Mutating an antibody Fv against a NodS family protein

The surface this antibody covers is mostly helix, edged by loops and a little strand. It belongs to a NodS family protein from Sphingomonadaceae. Structure prediction, rather than experiment, supplies every pose and outcome here.

Target sequence: MRFRCAGGTLTSMLARHCCQLLAADVSETALKRARNRCHALPNVDFATMQFPRQAPSASGFDLVVLSEVAYYWDDADINRAADWLAGLQSNSVILLVHYILETDYPQTGDEAVEKLLSALGDNVRQCRGDRHEKYRLDLWLKN

Starting antibody: VH: DVQLQESGPSLVKPSQTLSLTCSVTGDSGTNGAISWIRKFPGNRLEYMGFVLRLGTTKYNPSLKSRISITRDTSKNQYYLDLNSVTTEDTATYYCANYKLYYWGQGTLVTVSA VL: DIVLTQSPATLSVTPGNSVSLSCRASQSISDNLHWYQQKSHESPRLLIKYASTLMSGIPSRFSGSGSGTDFTLSINSVETEDFGMYFCQQERNSSRTFGGGTKLEIK

Predicted starting complex, target first:
Amino acid sequence: MRFRCAGGTLTSMLARHCCQLLAADVSETALKRARNRCHALPNVDFATMQFPRQAPSASGFDLVVLSEVAYYWDDADINRAADWLAGLQSNSVILLVHYILETDYPQTGDEAVEKLLSALGDNVRQCRGDRHEKYRLDLWLKN
Amino acid sequence: DVQLQESGPSLVKPSQTLSLTCSVTGDSGTNGAISWIRKFPGNRLEYMGFVLRLGTTKYNPSLKSRISITRDTSKNQYYLDLNSVTTEDTATYYCANYKLYYWGQGTLVTVSA
Amino acid sequence: DIVLTQSPATLSVTPGNSVSLSCRASQSISDNLHWYQQKSHESPRLLIKYASTLMSGIPSRFSGSGSGTDFTLSINSVETEDFGMYFCQQERNSSRTFGGGTKLEIK
Repeated sequence: MRFRCAGGTLTSMLARHCCQLLAADVSETALKRARNRCHALPNVDFATMQFPRQAPSASGFDLVVLSEVAYYWDDADINRAADWLAGLQSNSVILLVHYILETDYPQTGDEAVEKLLSALGDNVRQCRGDRHEKYRLDLWLKN
Repeated sequence: DVQLQESGPSLVKPSQTLSLTCSVTGDSGTNGAISWIRKFPGNRLEYMGFVLRLGTTKYNPSLKSRISITRDTSKNQYYLDLNSVTTEDTATYYCANYKLYYWGQGTLVTVSA
Repeated sequence: DIVLTQSPATLSVTPGNSVSLSCRASQSISDNLHWYQQKSHESPRLLIKYASTLMSGIPSRFSGSGSGTDFTLSINSVETEDFGMYFCQQERNSSRTFGGGTKLEIK
């Protein structure tokens, strides 16, 4: 599962490594562009949703990609996202990619990711964390 | 199961520092992140602040100059220090996980000369 | 910041009857409101998260409703173990506040 599609470049790259990929965004315009970029990829489906307020059942996914979403969330939405991720099956992979410099959003990428990790408690374990000048990558496994 | 247990003195004199420990036992729940809450006489609850899994803290602005929340993750213990207490700080103090799903039993601290 | 006003302050009820407890926020908090029960000499217990989601292990006679500024906790057919304090709590706006509580007592 991937949240926030932008122009579909990351979605097309991920599709090569998945049997099935659901790409979701709140923007129909972004989804239309992502569909156009991915039109030759038969394993990619698209849906309009406002995660975490709207979400499919977690039980069908073994990889979730949270790219550039968490710093839009207030504390309650961070907790909703944690509740949803806690419903993933054991050993599901959670990949997080977030810009970490100053933003106009409710919180920074670092704050949002740390709050999400704290809200998940022992439902996840950290496997990898890479920090670059402008972004962070976090890889977690569902326990 | 997660169990949280507050401990510390039950009586503190005005102007001293109130120091409490939250000990976490069991398999899970807090994993490095906890909240402190207090209940005053008269049943008013006040959220005091938190420490997150990687060590970031945030405090209630009304307490900001007086409060410190720290931890020792090797002991799975979390600490509350409240400086310069007055009788108005008399309350039952609770620790809880970050999301407030699991609470300790609470410990009554009386501030009195 | 966001003030939560609970009413009534005290509610007297005969077991078997139904009650509703009110929580009003000073500004919109969407559905970011949680309900706790606290009995004498016990810790607070989370009953309902996000205005209406019943926590696991909480009896189905408890329910929550509301969004925005007006929220209600309902107890259908109050049982003797339900007496105690009830608090609402919000966590929007990066800080957490509690309402003043409603005492549920036997009539």

Heavy- and light-chain residues carry the prefixes H: and L:, and target residues carry none. Numbering is sequential along each chain, not a standard antibody scheme. At the start, the heavy chain lies mainly over E114 to D122, the light chain faces R53, A76 and R80, and both reach N79 and D83.

The first variant changes L to V at position H:52 and K to Y at position L:49. The CDR-H2 leucine rests against E114, K115 and S118, while the framework lysine forms a salt bridge with D83. The calculation strongly disfavors the pair and finds no reliable pose. Valine's shorter reach, the lost charge, or both could be responsible.

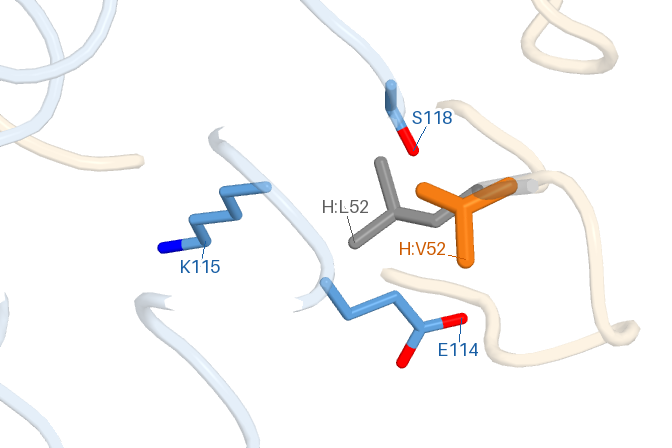
L to V at H:52 beside E114, K115 and S118, overlaid on the earlier pose, with the old side chain gray, the new one orange and target residues blue. Only one of the repeated predictions is pictured each time, with dashes for its possible hydrogen bonds; a bond that most other predictions lack is treated as absent in the text.

Next comes D to N at position L:31, a CDR-L1 aspartate that bridges to R53 and R80. This is disfavored, and the binder's placement becomes uncertain. Asparagine is nearly the same shape but neutral, so the arginines probably need the charge itself.

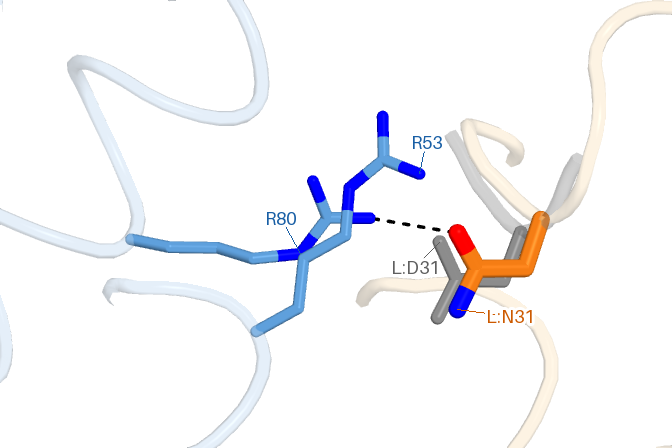
D to N at L:31, with target R53 and R80.

Another variant pairs S to E at position H:28 with F to R at position H:50. The CDR-H1 serine hydrogen-bonds to D122, and the CDR-H2 phenylalanine grazes K115. It is heavily disfavored, with no dependable pose. Each mutation puts a charge near a like one, so either could cause repulsion.

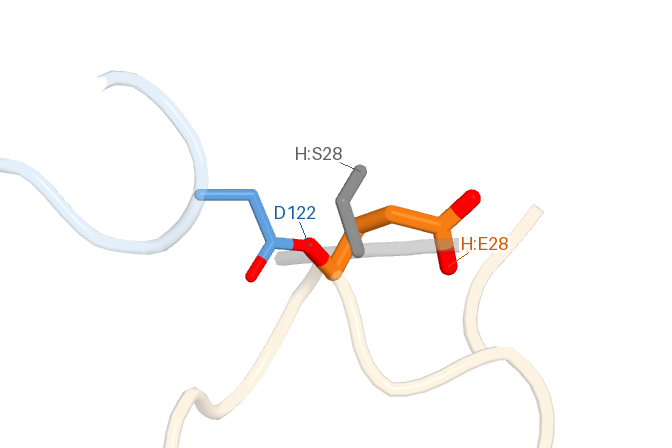
S to E at H:28, with target D122.

G to D at position H:29 arrives with R to Q at position L:92, in CDR-L3. Neither original residue holds a lasting target contact. The calculation favors this variant, which becomes the best design so far. H:D29 stays clear of the target, L:Q92 brushes D74, and L:E91 gains contact with A76 while H:L54 loses L117. These small shifts do not explain the gain.

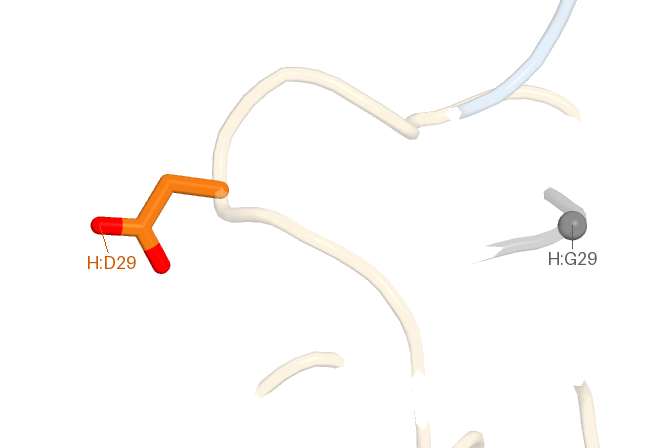
G to D at H:29, with the old binder overlaid on the new pose and no target residue near enough to draw.

With both mutations kept, N to I at position L:32 replaces a CDR-L1 residue that touches A76 and now hydrogen-bonds to R80. The change is disfavored. Isoleucine still meets A76 but cannot make the hydrogen bond, and L:S30 and L:D31 both lose hold of R53. A nonpolar side chain seems to unsettle this polar cluster.

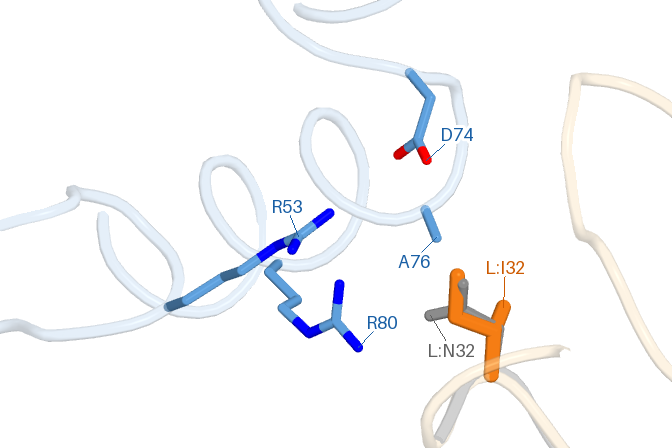
N to I at L:32, with target R53, D74, A76 and R80.

G to R at position H:55 alters a CDR-H2 glycine lying just within reach of E114. The calculation disfavors it. Although its charge complements E114, the arginine finds no stable partner. The loop may rely on glycine's backbone freedom.

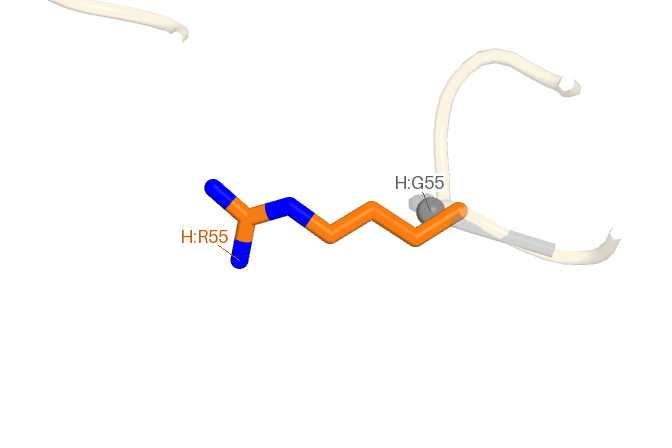
G to R at H:55, with no target residue near enough to draw.

The following variant combines I to A at position H:34, which makes no regular target contact, with K to Q at position H:99. This CDR-H3 lysine lies against N79 and A119 and bridges to D83. The calculation is indifferent, and neither mutation is kept. H:A34 remains off the interface, while H:Q99 touches A119 and hydrogen-bonds to D83, suggesting that a neutral donor can serve here.

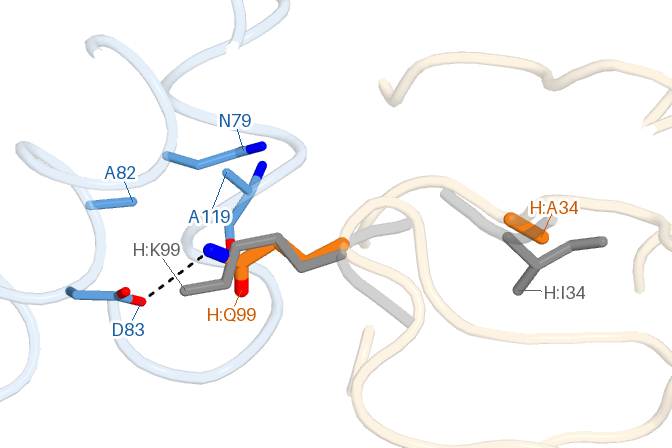
K to Q at H:99 and I to A at H:34, with target N79, A82, D83 and A119.

N to S at position H:31, which rests on G121, comes with N to D at position L:32, the neighbor of A76 and R80. The pair is favored and becomes the best design so far. H:S31 keeps the G121 contact, and L:D32 forms salt bridges with R53 and R80 despite sitting near the acidic D74 and D77. Elsewhere, H:R53 reaches the V124 backbone and H:L54 regains L117, though L:E91 loses its hydrogen bond to N79. The added charge pairing is a plausible cause, but neither mutation is tested alone.

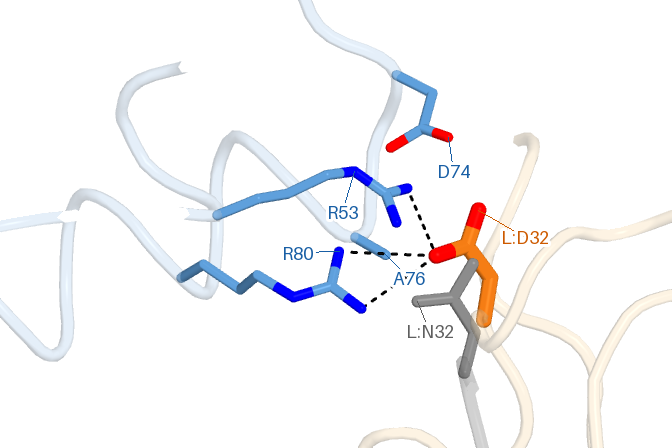
N to D at L:32, with target R53, D74, A76 and R80.

On this background, S to W at position H:28 changes a serine that now only skims D122. The calculation strongly disfavors it and cannot settle on a pose. The large ring may not fit, although so light a contact offers little explanation.

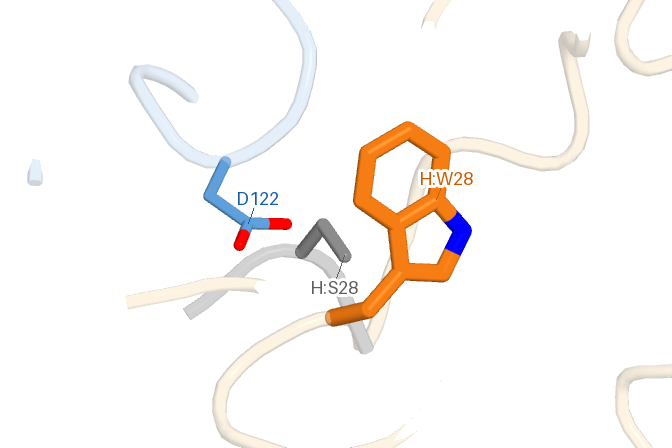
S to W at H:28, with target D122.

R to W at position H:53 replaces a CDR-H2 arginine that lies along L117 and S118 and hydrogen-bonds to the backbone of L117, G121 and V124. This is disfavored by a wide margin, and no trustworthy pose emerges. Arginine can donate hydrogen bonds in several directions to carbonyls exposed near a helix end, which a rigid indole probably cannot match.

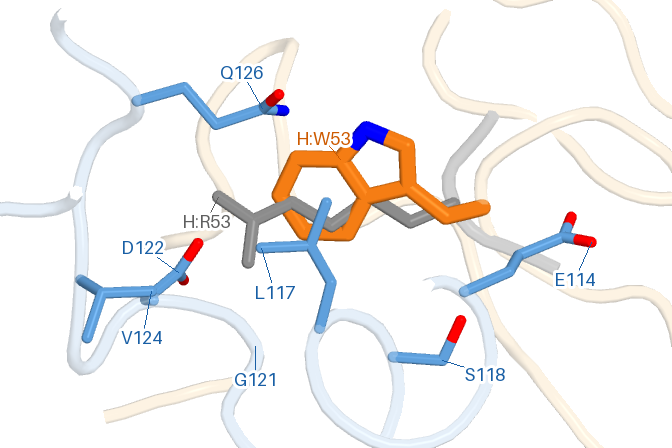
R to W at H:53, with target E114, L117, S118, G121, D122, V124 and Q126.

S to A at position H:28 and S to W at position H:31 change the serines beside D122 and G121, respectively. The variant is disfavored. Neither new residue holds a target contact, and H:R53 lets go of V124. The missing hydroxyls or the added bulk may loosen this edge.

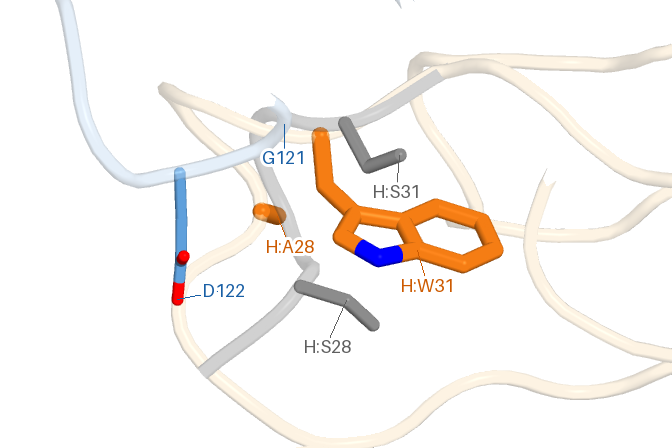
S to W at H:31 and S to A at H:28, with target G121 and D122.

Then D to E at position H:27, on the fringe of D122, accompanies D to G at position L:31, the partner of R53 and R80. The calculation disfavors the combination. H:E27 stays marginal, while L:G31 loses the salt bridges and only grazes R80. That loss is the likelier cause, given the earlier asparagine result.

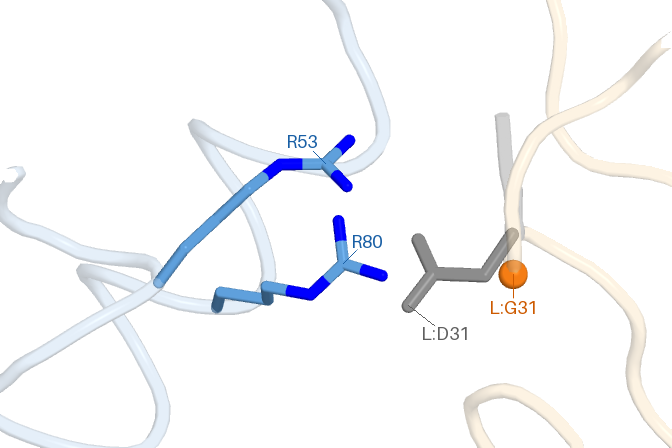
D to G at L:31, with target R53 and R80.

In CDR-H3, K to R at position H:99 joins Y to H at position H:101. Both originals engage D83, by salt bridge and hydrogen bond respectively. The variant is neither favored nor disfavored, and is not kept. H:R99 preserves the bridge and adds a hydrogen bond to N79, whereas H:H101 loses contact. Gain and loss may cancel, or both positions may be tolerant.

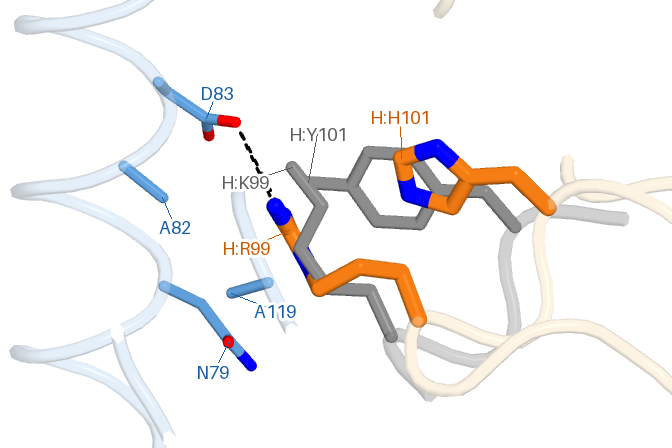
K to R at H:99 and Y to H at H:101, with target N79, A82, D83 and A119.

S to D at position H:28, beside D122, is combined with T to N at position H:56, a CDR-H2 threonine that hydrogen-bonds to E114 through both backbone and side chain. The result is sharply disfavored. H:N56 still bonds to E114, but no longer through its backbone. H:D28 makes no lasting contact, and H:D29 now sits near D122. Both acid repulsion and a looser grip on E114 could contribute.

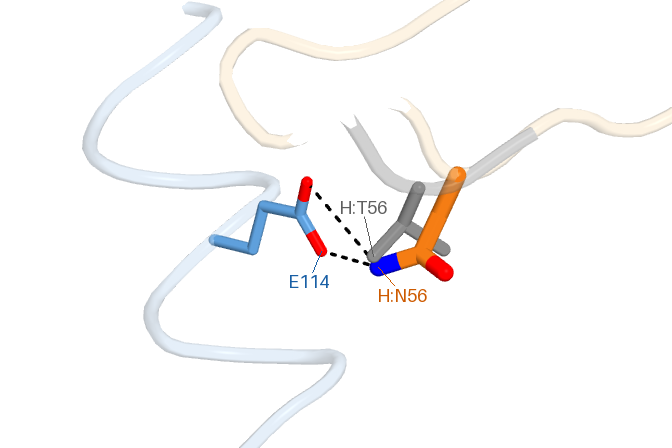
T to N at H:56, with target E114.

Y to R at position H:98 comes with S to N at position L:30. The CDR-H3 tyrosine covers K115, S118 and A119, and the CDR-L1 serine hydrogen-bonds to R53. The calculation strongly disfavors them, leaving the pose unresolved. Trading a flat ring for a positive charge near K115 looks costly, though the serine mutation may share the blame.

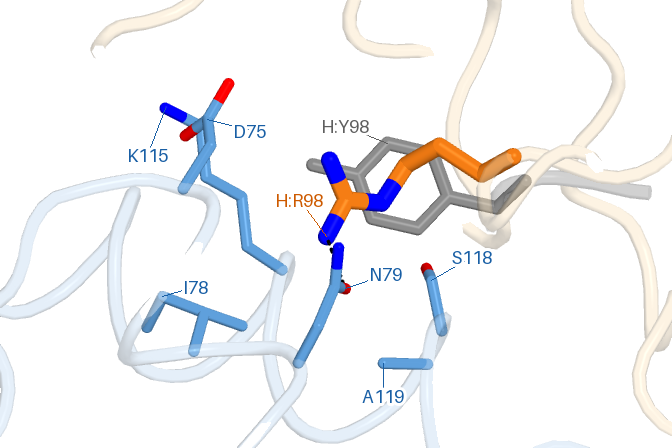
Y to R at H:98, with target D75, I78, N79, K115, S118 and A119.

A further variant makes L to Y at position H:54 and K to H at position L:49. The leucine nestles against E114 and L117, with its backbone bonded to E114, and the lysine bridges to D83. It is heavily disfavored and yields no credible pose. Tyrosine may crowd the helix, and the shorter, mostly neutral histidine is unlikely to sustain the bridge.

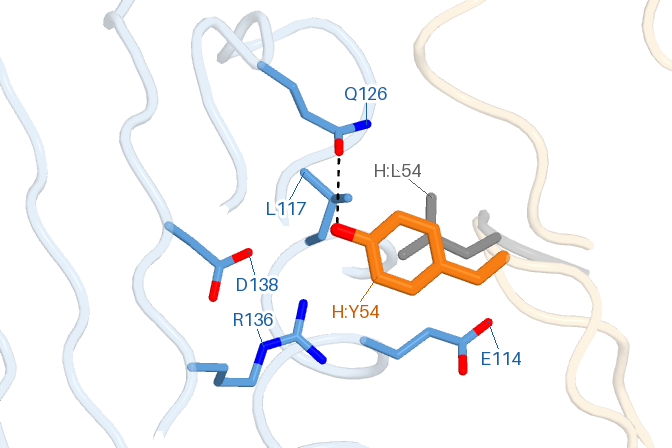
L to Y at H:54, with target E114, L117, Q126, R136 and D138.

E to P at position L:91 changes a CDR-L3 glutamate that touches A76, shares a backbone hydrogen bond with it, and lies close to the like-charged D75. The calculation favors the mutation, and it is kept. Proline retains the backbone bond without the charge. H:Y101 settles against D83 and L:Y50 shifts its hydrogen bonding from D83 to the A76 backbone, while H:R53 loses V124. Relief of repulsion is a likely reason, perhaps helped by a stiffer loop.

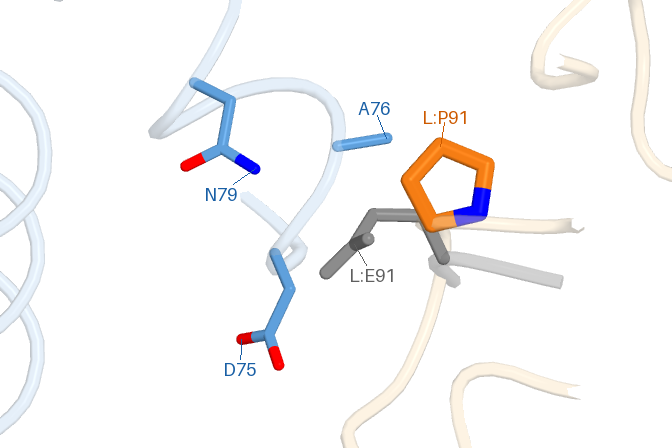
E to P at L:91, with target D75, A76 and N79.

This variant is the best overall, strongly favored over the start and confidently placed in the prediction. It carries H:D29, H:S31, L:D32, L:P91 and L:Q92.

Final antibody: VH: DVQLQESGPSLVKPSQTLSLTCSVTGDSDTSGAISWIRKFPGNRLEYMGFVLRLGTTKYNPSLKSRISITRDTSKNQYYLDLNSVTTEDTATYYCANYKLYYWGQGTLVTVSA VL: DIVLTQSPATLSVTPGNSVSLSCRASQSISDDLHWYQQKSHESPRLLIKYASTLMSGIPSRFSGSGSGTDFTLSINSVETEDFGMYFCQQPQNSSRTFGGGTKLEIK

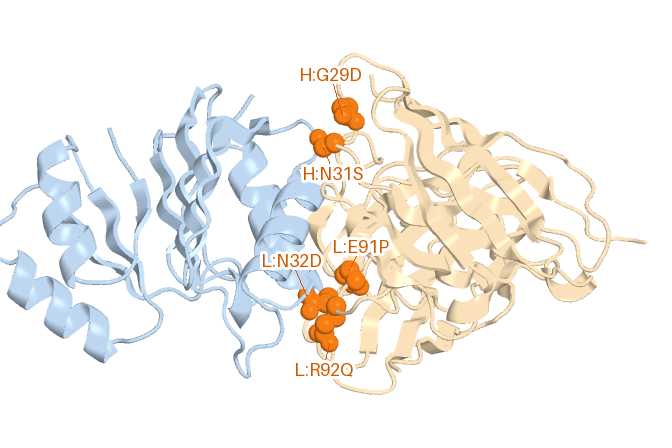
The final complex, with the target pale blue, the binder pale orange and side chains that differ from the start as orange spheres.

For this target, the predictions favor aspartates at L:31 and L:32 facing R53 and R80, with L:S30 adding a hydrogen bond. Near D75 and A76, they favor an uncharged L:91 and backbone contacts from CDR-L3. D83 is met by L:K49, which is never mutated alone, and by a long hydrogen-bond donor at H:99, where lysine, arginine and glutamine all appear workable.

Along the helix from E114 to A119, the favored design keeps leucines at H:52 and H:54 and tyrosine at H:98 for packing, glycine and threonine at H:55 and H:56 beside E114, and arginine at H:53 for the target's backbone carbonyls. Small, neutral, polar residues at H:28 and H:31 appear to suit G121 and D122. The predictions argue against removing the charge at L:31, making L:32 nonpolar, putting acids against D75 or D122, and adding bulk at H:28 or along the CDR-H2 tip.